Designing an antibody against a Brochothrix DUF2283 protein

The site on this DUF2283 domain-containing protein from Brochothrix mixes many acidic side chains with a few basic ones and exposed hydrophobic groups. An antibody Fv must cover the greasy parts without stranding charges away from water.

Target sequence: MNKRILWVDDVAEMAYIYLLSSRVEIPVTDTKESAVTPAIVFDYAENGRVVGIELYELYYRKLRQMPDGQLYTLTETGYYWGFAKPETTFDFEEKGLTFHFADPLFEDFIGYTVNDTKLYSLKVLKQLIK

Starting design: VH: EVQLQQSGTVLARPGASVKMSCKASGYTFTSYDLHWVKQRPGQGLEWIGTINPENGQASYNQKFKGKAKLTAVTSASTAYMEVSSLTNEDSAVYYCTRRVTFGGVVDNYWGQGTSVTVSS VL: DVLMTQTPLSLPVSLGDQASISCRSSQSLVSSLGENFLEWYLQKPGQSPKLLIYKASNRQSGVPDRFSGSGSGTDFTLKISRVEAEDLGVYYCFQYKSELTFGGGTKLEIK

Predicted starting complex, target first:
């Protein structure tokens, strides 16, 4: 499968998530640390959507455990990417995305849901389902 | 240097509301959550809630839902907490705090506290 | 709902004594990466709390090495090998595995 959302760079000790896959390249025009931690960094396109996410530290270590080739699953609230999602999560929102954590201080990352299918191409998302 | 400067002592009557402030300096206000903690005289610490100052989203300890309201004004780098329907149980010192983990280090800063006394 | 129980509630000591404070949680505090989401704070009289120990056993920068944290899962201990006057105050454990909960506190005071 040529579609890939997660890249892990063990030399840089970083994980990178391309929300619409690495094969859908859009120029990054702005970069900002998340409001929850400097170890999660958002890269934005000109239209304000998230292109990708840089993850360091414990988030990089967690994402090294992600199965190869993980893709989206359609849920009642949107397109989900991540580990097995528990019934209760602690969430924060960023540009039509909901990020899910197992703890209220956002240190145990689980995954994210794409809620805004106008900002994130529905056509592309449908091609990135398991 | 990170600082969280809280507003001064409040004397209030039962049934009133109080709004206290936490002014942040030494960092980008919108980049980190702020938390609020209650401490009654001679008692322990209780977590009230958390605010994301970038988008104004707040989450609350269930005990404080409907009692506390968290807001932020980004142009003033200031977070606010309003405590409503005051009773003697609301007499406490209220702290704001910023806690973040990065680089194997926890950055943890506390305001000096705001004392609220509810008198009959 | 995670309950945090600290013992003892009050710990009278002489300067130079070893002190030991226990914190027990009603649920495991272990994360998916095997870390304990538990911290220890000291609140000196008239001051705001200060972080001493994070992730159960890691000393915060500037904390003397006479402080040590240990334990995992549900049972945690803070030890002070030689109590000094500046160590007096109330010690709180804090968990963030599920909700944000402080223990009831342990007052370290002179006999």
């Amino acid at each position: 499968m040529n579609k890939r959302i997660l890249w892990v760079d063990d030399v840089a000790e970083m994980a990178y998530i391309y929300l619409l896959s690495s094969r859908v390249e859009i120029p990054v025009t702005d970069t900002k640390e998340s409001a929850v931690t400097p170890a999660i960094v958002f890269d934005y396109a000109e239209n304000g959507r998230v292109v990708g996410i840089e993850l360091y530290e414990l988030y990089y270590r967690k994402l090294r455990q992600m199965p190869d080739g993980q893709l989206y699953t359609l849920t009642e609230t949107g397109y989900y990417w991540g580990f097995a999602k528990p019934e209760t999560t602690f969430d924060f929102e960023e540009k039509g995305l909901t990020f899910h954590f197992a703890d209220p201080l956002f240190e145990d990352f689980i995954g994210y849901t794409v809620n805004d299918t106008k900002l994130y191409s529905l056509k592309v998302l449908k091609q990135l389902i398991k | 240097e990170v600082q969280l400067q809280q507003s001064g002592t409040v004397l209030a009557r039962p049934g009133a509301s109080v709004k206290m402030s936490c002014k942040a300096s030494g960092y980008t206000f919108t980049s980190y959550d702020l938390h609020w903690v209650k401490q009654r005289p001679g008692q322990g610490l209780e977590w009230i809630g958390t605010i994301n100052p970038e988008n104004g989203q707040a989450s609350y300890n269930q005990k404080f839902k409907g009692k506390a309201k968290l807001t932020a004004v980004t142009s003033a780098s200031t977070a606010y907490m309003e405590v409503s329907s005051l009773t003697n149980e609301d007499s406490a010192v209220y702290y704001c705090t910023r806690r973040v983990t990065f680089g194997g280090v926890v950055d943890n800063y506390w305001g000096q506290g705001t004392s609220v006394t509810v008198s009959s | 709902d995670v309950l945090m129980t600290q013992t003892p509630l009050s710990l009278p000591v002489s300067l130079g004594d070893q002190a030991s404070i226990s914190c027990r949680s009603s649920q495991s505090l272990v994360s998916s990466l095997g870390e304990n989401f538990l911290e220890w704070y000291l609140q000196k009289p008239g001051q705001s709390p200060k972080l001493l120990i994070y992730k159960a056993s890691n000393r915060q920068s500037g904390v003397p090495d006479r402080f040590s944290g240990s334990g995992s899962g549900t049972d945690f201990t803070l030890k002070i090998s030689r109590v000094e006057a500046e160590d007096l105050g109330v010690y709180y454990c804090f968990q963030y595995k599920s909700e944000l909960t402080f223990g009831g506190g342990t007052k370290l005071e002179i006999k």

All structures and outcomes here are computed predictions, judged at the interface, and none is measured. H: and L: mark the antibody's heavy and light chains, and unprefixed residues belong to the target. Numbering is sequential along each chain.

1. What does H:Gly104Tyr do in CDR-H3, where the glycine just grazes Glu57? Result: Predicted affinity is much lower, and the starting design remains the running best. The variant has no reliable pose, so its contacts are unknown. The loop may need glycine's flexibility or lack room for a ring.

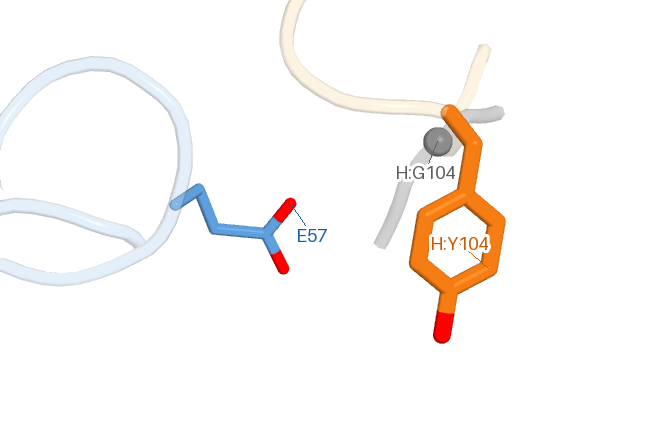
H:Gly104Tyr near Glu57, overlaid on the earlier pose, with the old side chain gray, the new one orange and target residues blue. These views use one predicted model apiece and draw its polar contacts as dashes; the text follows the consensus of the predictions, so the two can differ.

2. How do H:Tyr32Lys and H:Asp33Ile fare together in CDR-H1? The tyrosine rests on Pro38, and the aspartate makes a backbone-to-backbone hydrogen bond with Ala35. Result: The pair is predicted to stabilize the complex greatly and becomes the running best. H:Lys32 only brushes Glu33 and Ala35, while H:Ile33 keeps the backbone bond and packs against Ala35, Val36 and Phe106. Replacing a carboxylate with hydrocarbon beside this nonpolar patch plausibly helps, though neither substitution is tested alone.

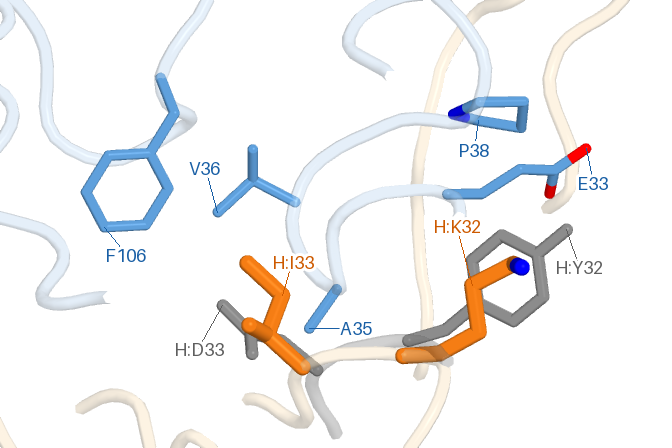
H:Tyr32Lys and H:Asp33Ile with Glu33, Ala35, Val36, Pro38 and Phe106.

3. What happens when H:Lys32Glu reverses the charge of a residue lightly touching Glu33 and Ala35? Result: The substitution is predicted to be harmless, but brings no gain and is not kept. The glutamate only skims Ala35, suggesting that charge matters little at this position.

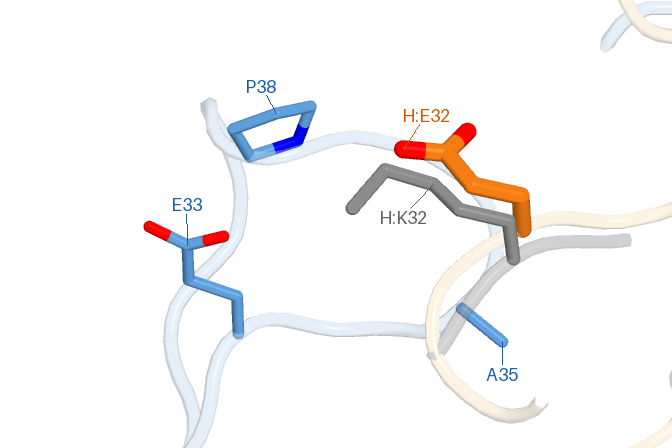
H:Lys32Glu with Glu33, Ala35 and Pro38.

4. What follows from H:Gly103Pro, at a CDR-H3 glycine whose backbone hydrogen-bonds to Glu57? Result: Predicted affinity is about the same, and the running best stands. Proline packs against Glu57 instead, and H:Thr101 gains packing on Glu107, perhaps offsetting the lost bond.

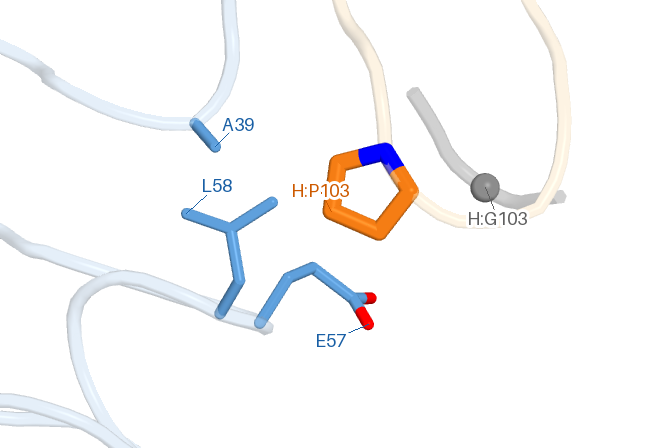
H:Gly103Pro with Ala39, Glu57 and Leu58, the old binder overlaid on the new pose.

5. What is the joint effect of H:Thr30Ala and L:Phe94Trp? The CDR-H1 threonine grazes Ala35, and the CDR-L3 phenylalanine lies against Leu105. Result: The pair is expected neither to help nor to hurt, and is set aside. Neither new residue holds a steady target contact. A salt bridge from H:Lys32 to Glu33 and packing of H:Trp47 on Phe90 appear, and may compensate.

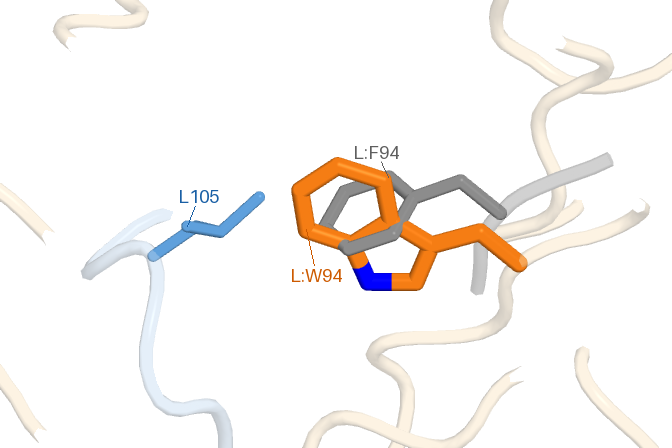
L:Phe94Trp with Leu105.

6. How does H:Ser31Leu affect a CDR-H1 position in slight contact with Ser34 and Ala35? Result: It leaves predicted affinity essentially unchanged and is not adopted. Leucine makes the same faint contacts, so its extra hydrocarbon probably finds nothing to fill.

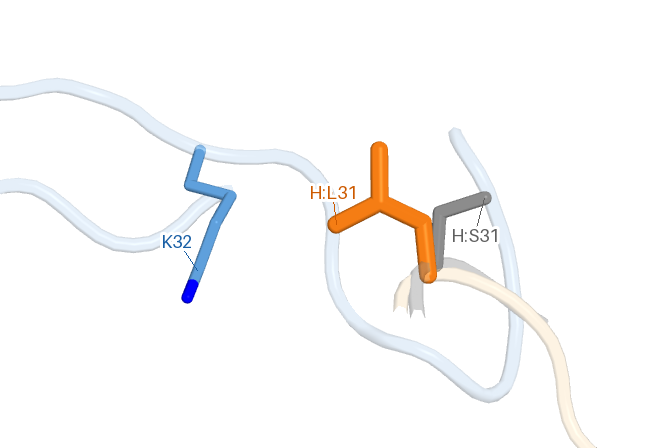
H:Ser31Leu with the target's Lys32.

7. What comes of combining H:Arg99Ile and H:Phe102Thr in CDR-H3? The arginine packs on Leu105 and forms a salt bridge with Glu107, while the phenylalanine covers Pro38, Ala39 and Glu57. Result: Together they are predicted to destabilize the complex, and the running best stays. H:Ile99 hardly reaches Leu105. H:Thr102 hydrogen-bonds to Thr37 and Tyr59 and packs against Leu58, Tyr59 and Glu107. These contacts apparently cannot replace the salt bridge and aromatic cover, though the two losses cannot be separated.

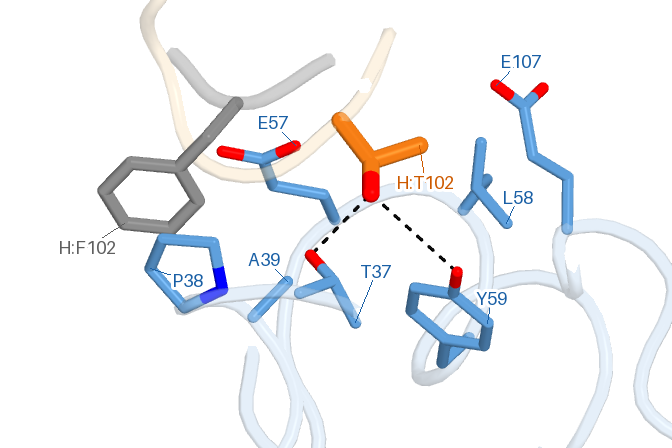
H:Phe102Thr with Thr37, Pro38, Ala39, Glu57, Leu58, Tyr59 and Glu107.

8. What does H:Asn52Thr change in CDR-H2, where asparagine skims Ala35, Phe92 and Glu93? Result: The predicted effect is neutral, so asparagine stays. Threonine packs against Phe92, but packing weakens elsewhere, including H:Ile33 on Ala35 and H:Gln57 on Glu93. Gains and losses may cancel.

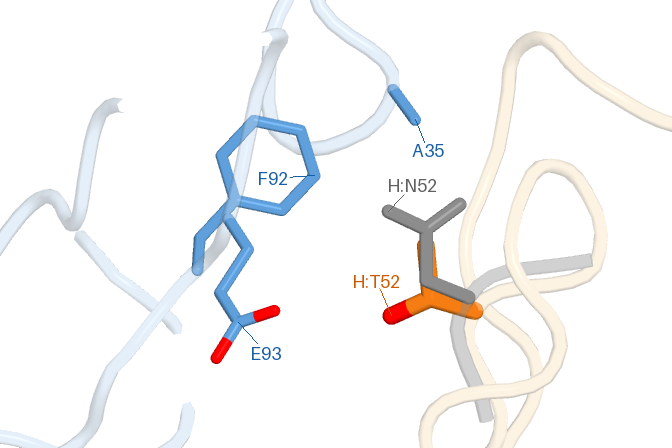
H:Asn52Thr with Ala35, Phe92 and Glu93.

9. How does CDR-L1 respond to L:Ser31Tyr with L:Leu33Trp? The serine lightly touches Asp108, and the leucine sits against Leu58, Arg61 and Lys62. Result: This design is predicted to be very harmful to binding and is dropped. Tyrosine packs on Asp108, and tryptophan meets the same residues as leucine did. L:Ser32 gains a hydrogen bond to Gln65, but H:Asn55 loses one to the Glu93 backbone and L:Phe37 comes off Glu107. The added bulk may shift the antibody's fit, though the contacts do not fully explain so large a drop.

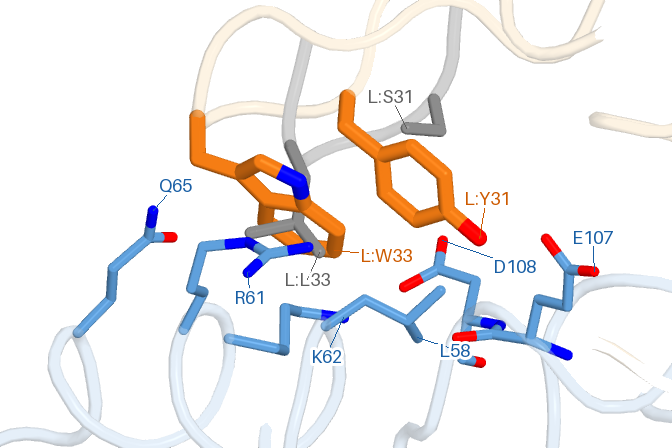
L:Ser31Tyr and L:Leu33Trp with Leu58, Arg61, Lys62, Gln65, Glu107 and Asp108.

10. What about H:Ser31Asn, a polar substitution for the serine grazing Ser34 and Ala35? Result: It is predicted to be harmless, without displacing the running best. Asparagine adds only a faint touch on Glu33. With leucine also tolerated, this position looks peripheral.

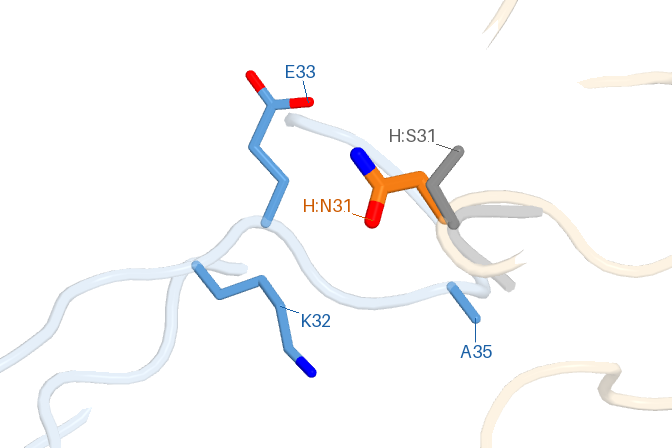
H:Ser31Asn with the target's Lys32, Glu33 and Ala35.

11. What does L:Tyr96Ala do in CDR-L3, where tyrosine packs against Leu105 and Glu107 and hydrogen-bonds to the latter? Result: The substitution is expected to hurt binding, so tyrosine stays. Alanine only brushes Asp103 and Leu105, and is probably too short to supply either the ring's packing or the hydroxyl's bond.

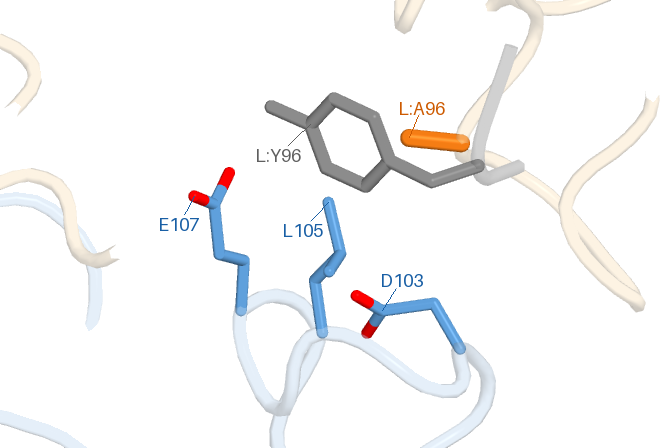
L:Tyr96Ala with Asp103, Leu105 and Glu107.

12. How does L:Tyr96Pro fare in place of that same tyrosine spanning Leu105 and Glu107? Result: Predicted affinity is lower, and the running best holds. Proline packs on Leu105 but misses Glu107, and L:Phe94 loses its Leu105 contact. Both replacements give up Glu107, suggesting that reaching it is an important part of tyrosine's job.

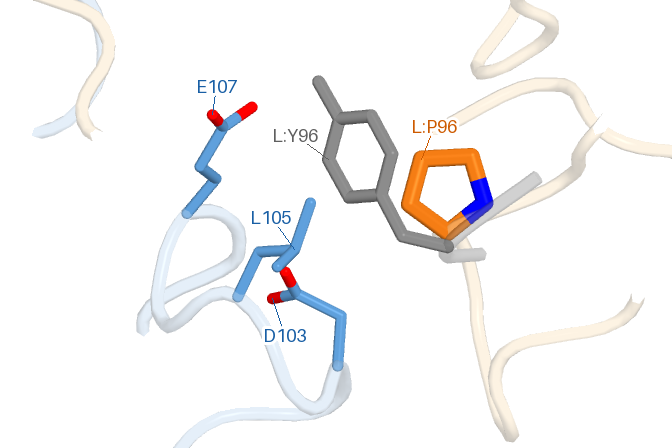
L:Tyr96Pro with Asp103, Leu105 and Glu107.

13. What is the effect of H:Pro53Ile, at a CDR-H2 position with no steady target contact? Result: It is predicted to stabilize the complex and becomes the running best. Isoleucine has no steady contact either, but its neighbours rearrange. H:Lys32 takes over the backbone bond and packing with Ala35 from H:Ile33, H:Glu54 also packs on Ala35, and L:Phe37 loses its packing on Glu107. The benefit seems indirect, perhaps because removing proline's constraint lets the loops settle around Ala35.

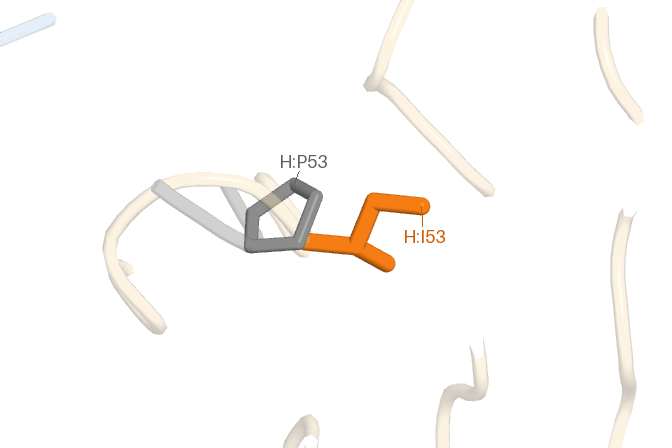
H:Pro53Ile, with no target residue near enough to be drawn.

14. What happens with H:Thr101Ala, where the CDR-H3 threonine hydrogen-bonds to Glu107? Result: No real change in affinity is predicted, and threonine is retained. Alanine just grazes Thr37, Glu57 and Glu107, while L:Phe37 regains its packing on Glu107. The bond may be dispensable because that carboxylate has other partners.

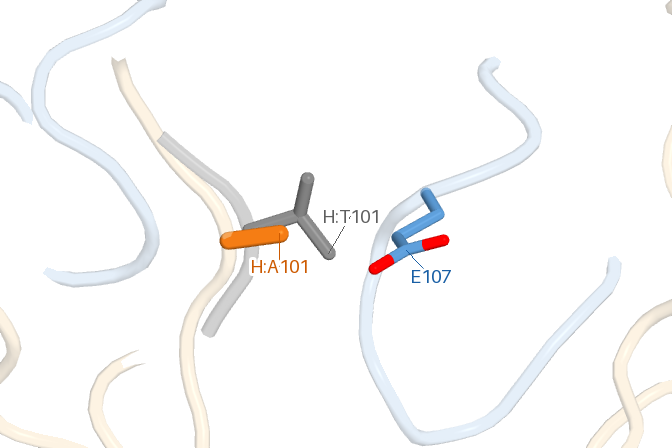
H:Thr101Ala with Glu107.

15. What does L:Leu100Gly do in CDR-L3, where leucine lies against Pro104 and Leu105? Result: It is predicted to be harmless, and the running best is unchanged. Glycine scarcely touches Pro104, and L:Ser32 loses its hydrogen bonds to Lys62 and Asp108. However, H:Trp47 and L:Tyr96 now pack on Pro104 and H:Gln57 on Phe92, possibly making up the difference.

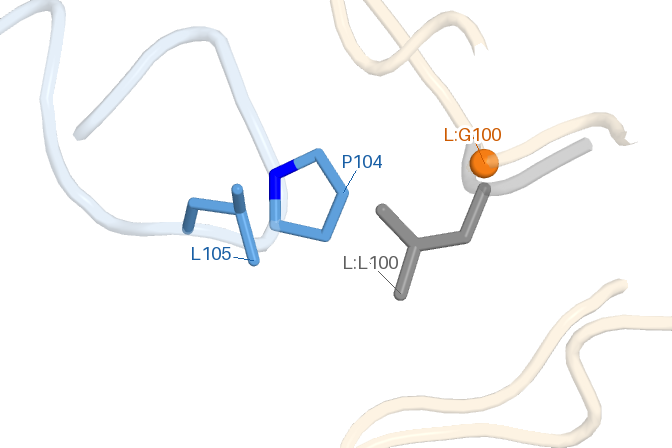
L:Leu100Gly with Pro104 and Leu105.

The overall best is design 13, carrying H:Tyr32Lys, H:Asp33Ile and H:Pro53Ile. Its interface is confidently modelled, and its predicted affinity is much higher than the starting design's.

Final design: VH: EVQLQQSGTVLARPGASVKMSCKASGYTFTSKILHWVKQRPGQGLEWIGTINIENGQASYNQKFKGKAKLTAVTSASTAYMEVSSLTNEDSAVYYCTRRVTFGGVVDNYWGQGTSVTVSS VL: DVLMTQTPLSLPVSLGDQASISCRSSQSLVSSLGENFLEWYLQKPGQSPKLLIYKASNRQSGVPDRFSGSGSGTDFTLKISRVEAEDLGVYYCFQYKSELTFGGGTKLEIK

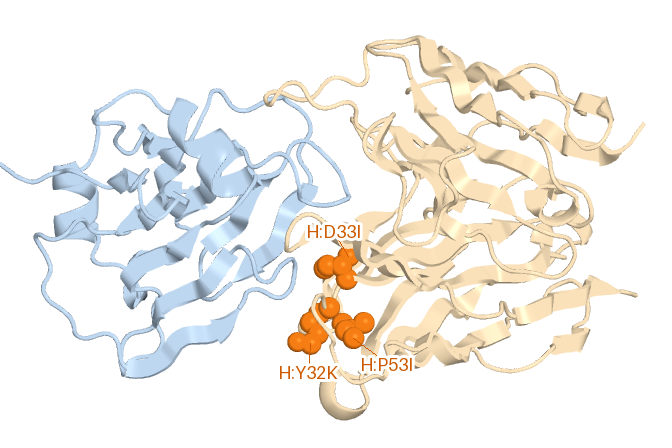
The whole final complex, with the target pale blue, the binder pale orange and side chains that differ from the start as orange spheres.

What does this target want from a binder? The predictions favor hydrophobic cover for Val36 and Phe106, supplied by H:Ile33, and a backbone hydrogen bond to Ala35, helped apparently by isoleucine rather than proline at H:53. Around Leu105 and Glu107, they favor side chains that combine packing with a polar tip: tyrosine at L:96 and probably arginine at H:99. An aromatic H:Phe102 over Pro38 and Ala39 also looks worth keeping, although it is tested only together with that arginine. The modelled salt bridges from L:Lys55 to Glu107, L:Glu35 to Arg61 and H:Glu54 to the target's Lys32 round out the interface but remain untested.

The predictions argue against a large ring at H:104, paired bulky aromatics at L:31 and L:33, and short side chains at L:96. They tolerate the substitutions tried at H:31, H:52, H:101, H:103 and L:100, and either charge at H:32, so a single contact gained or lost is a poor guide to the outcome.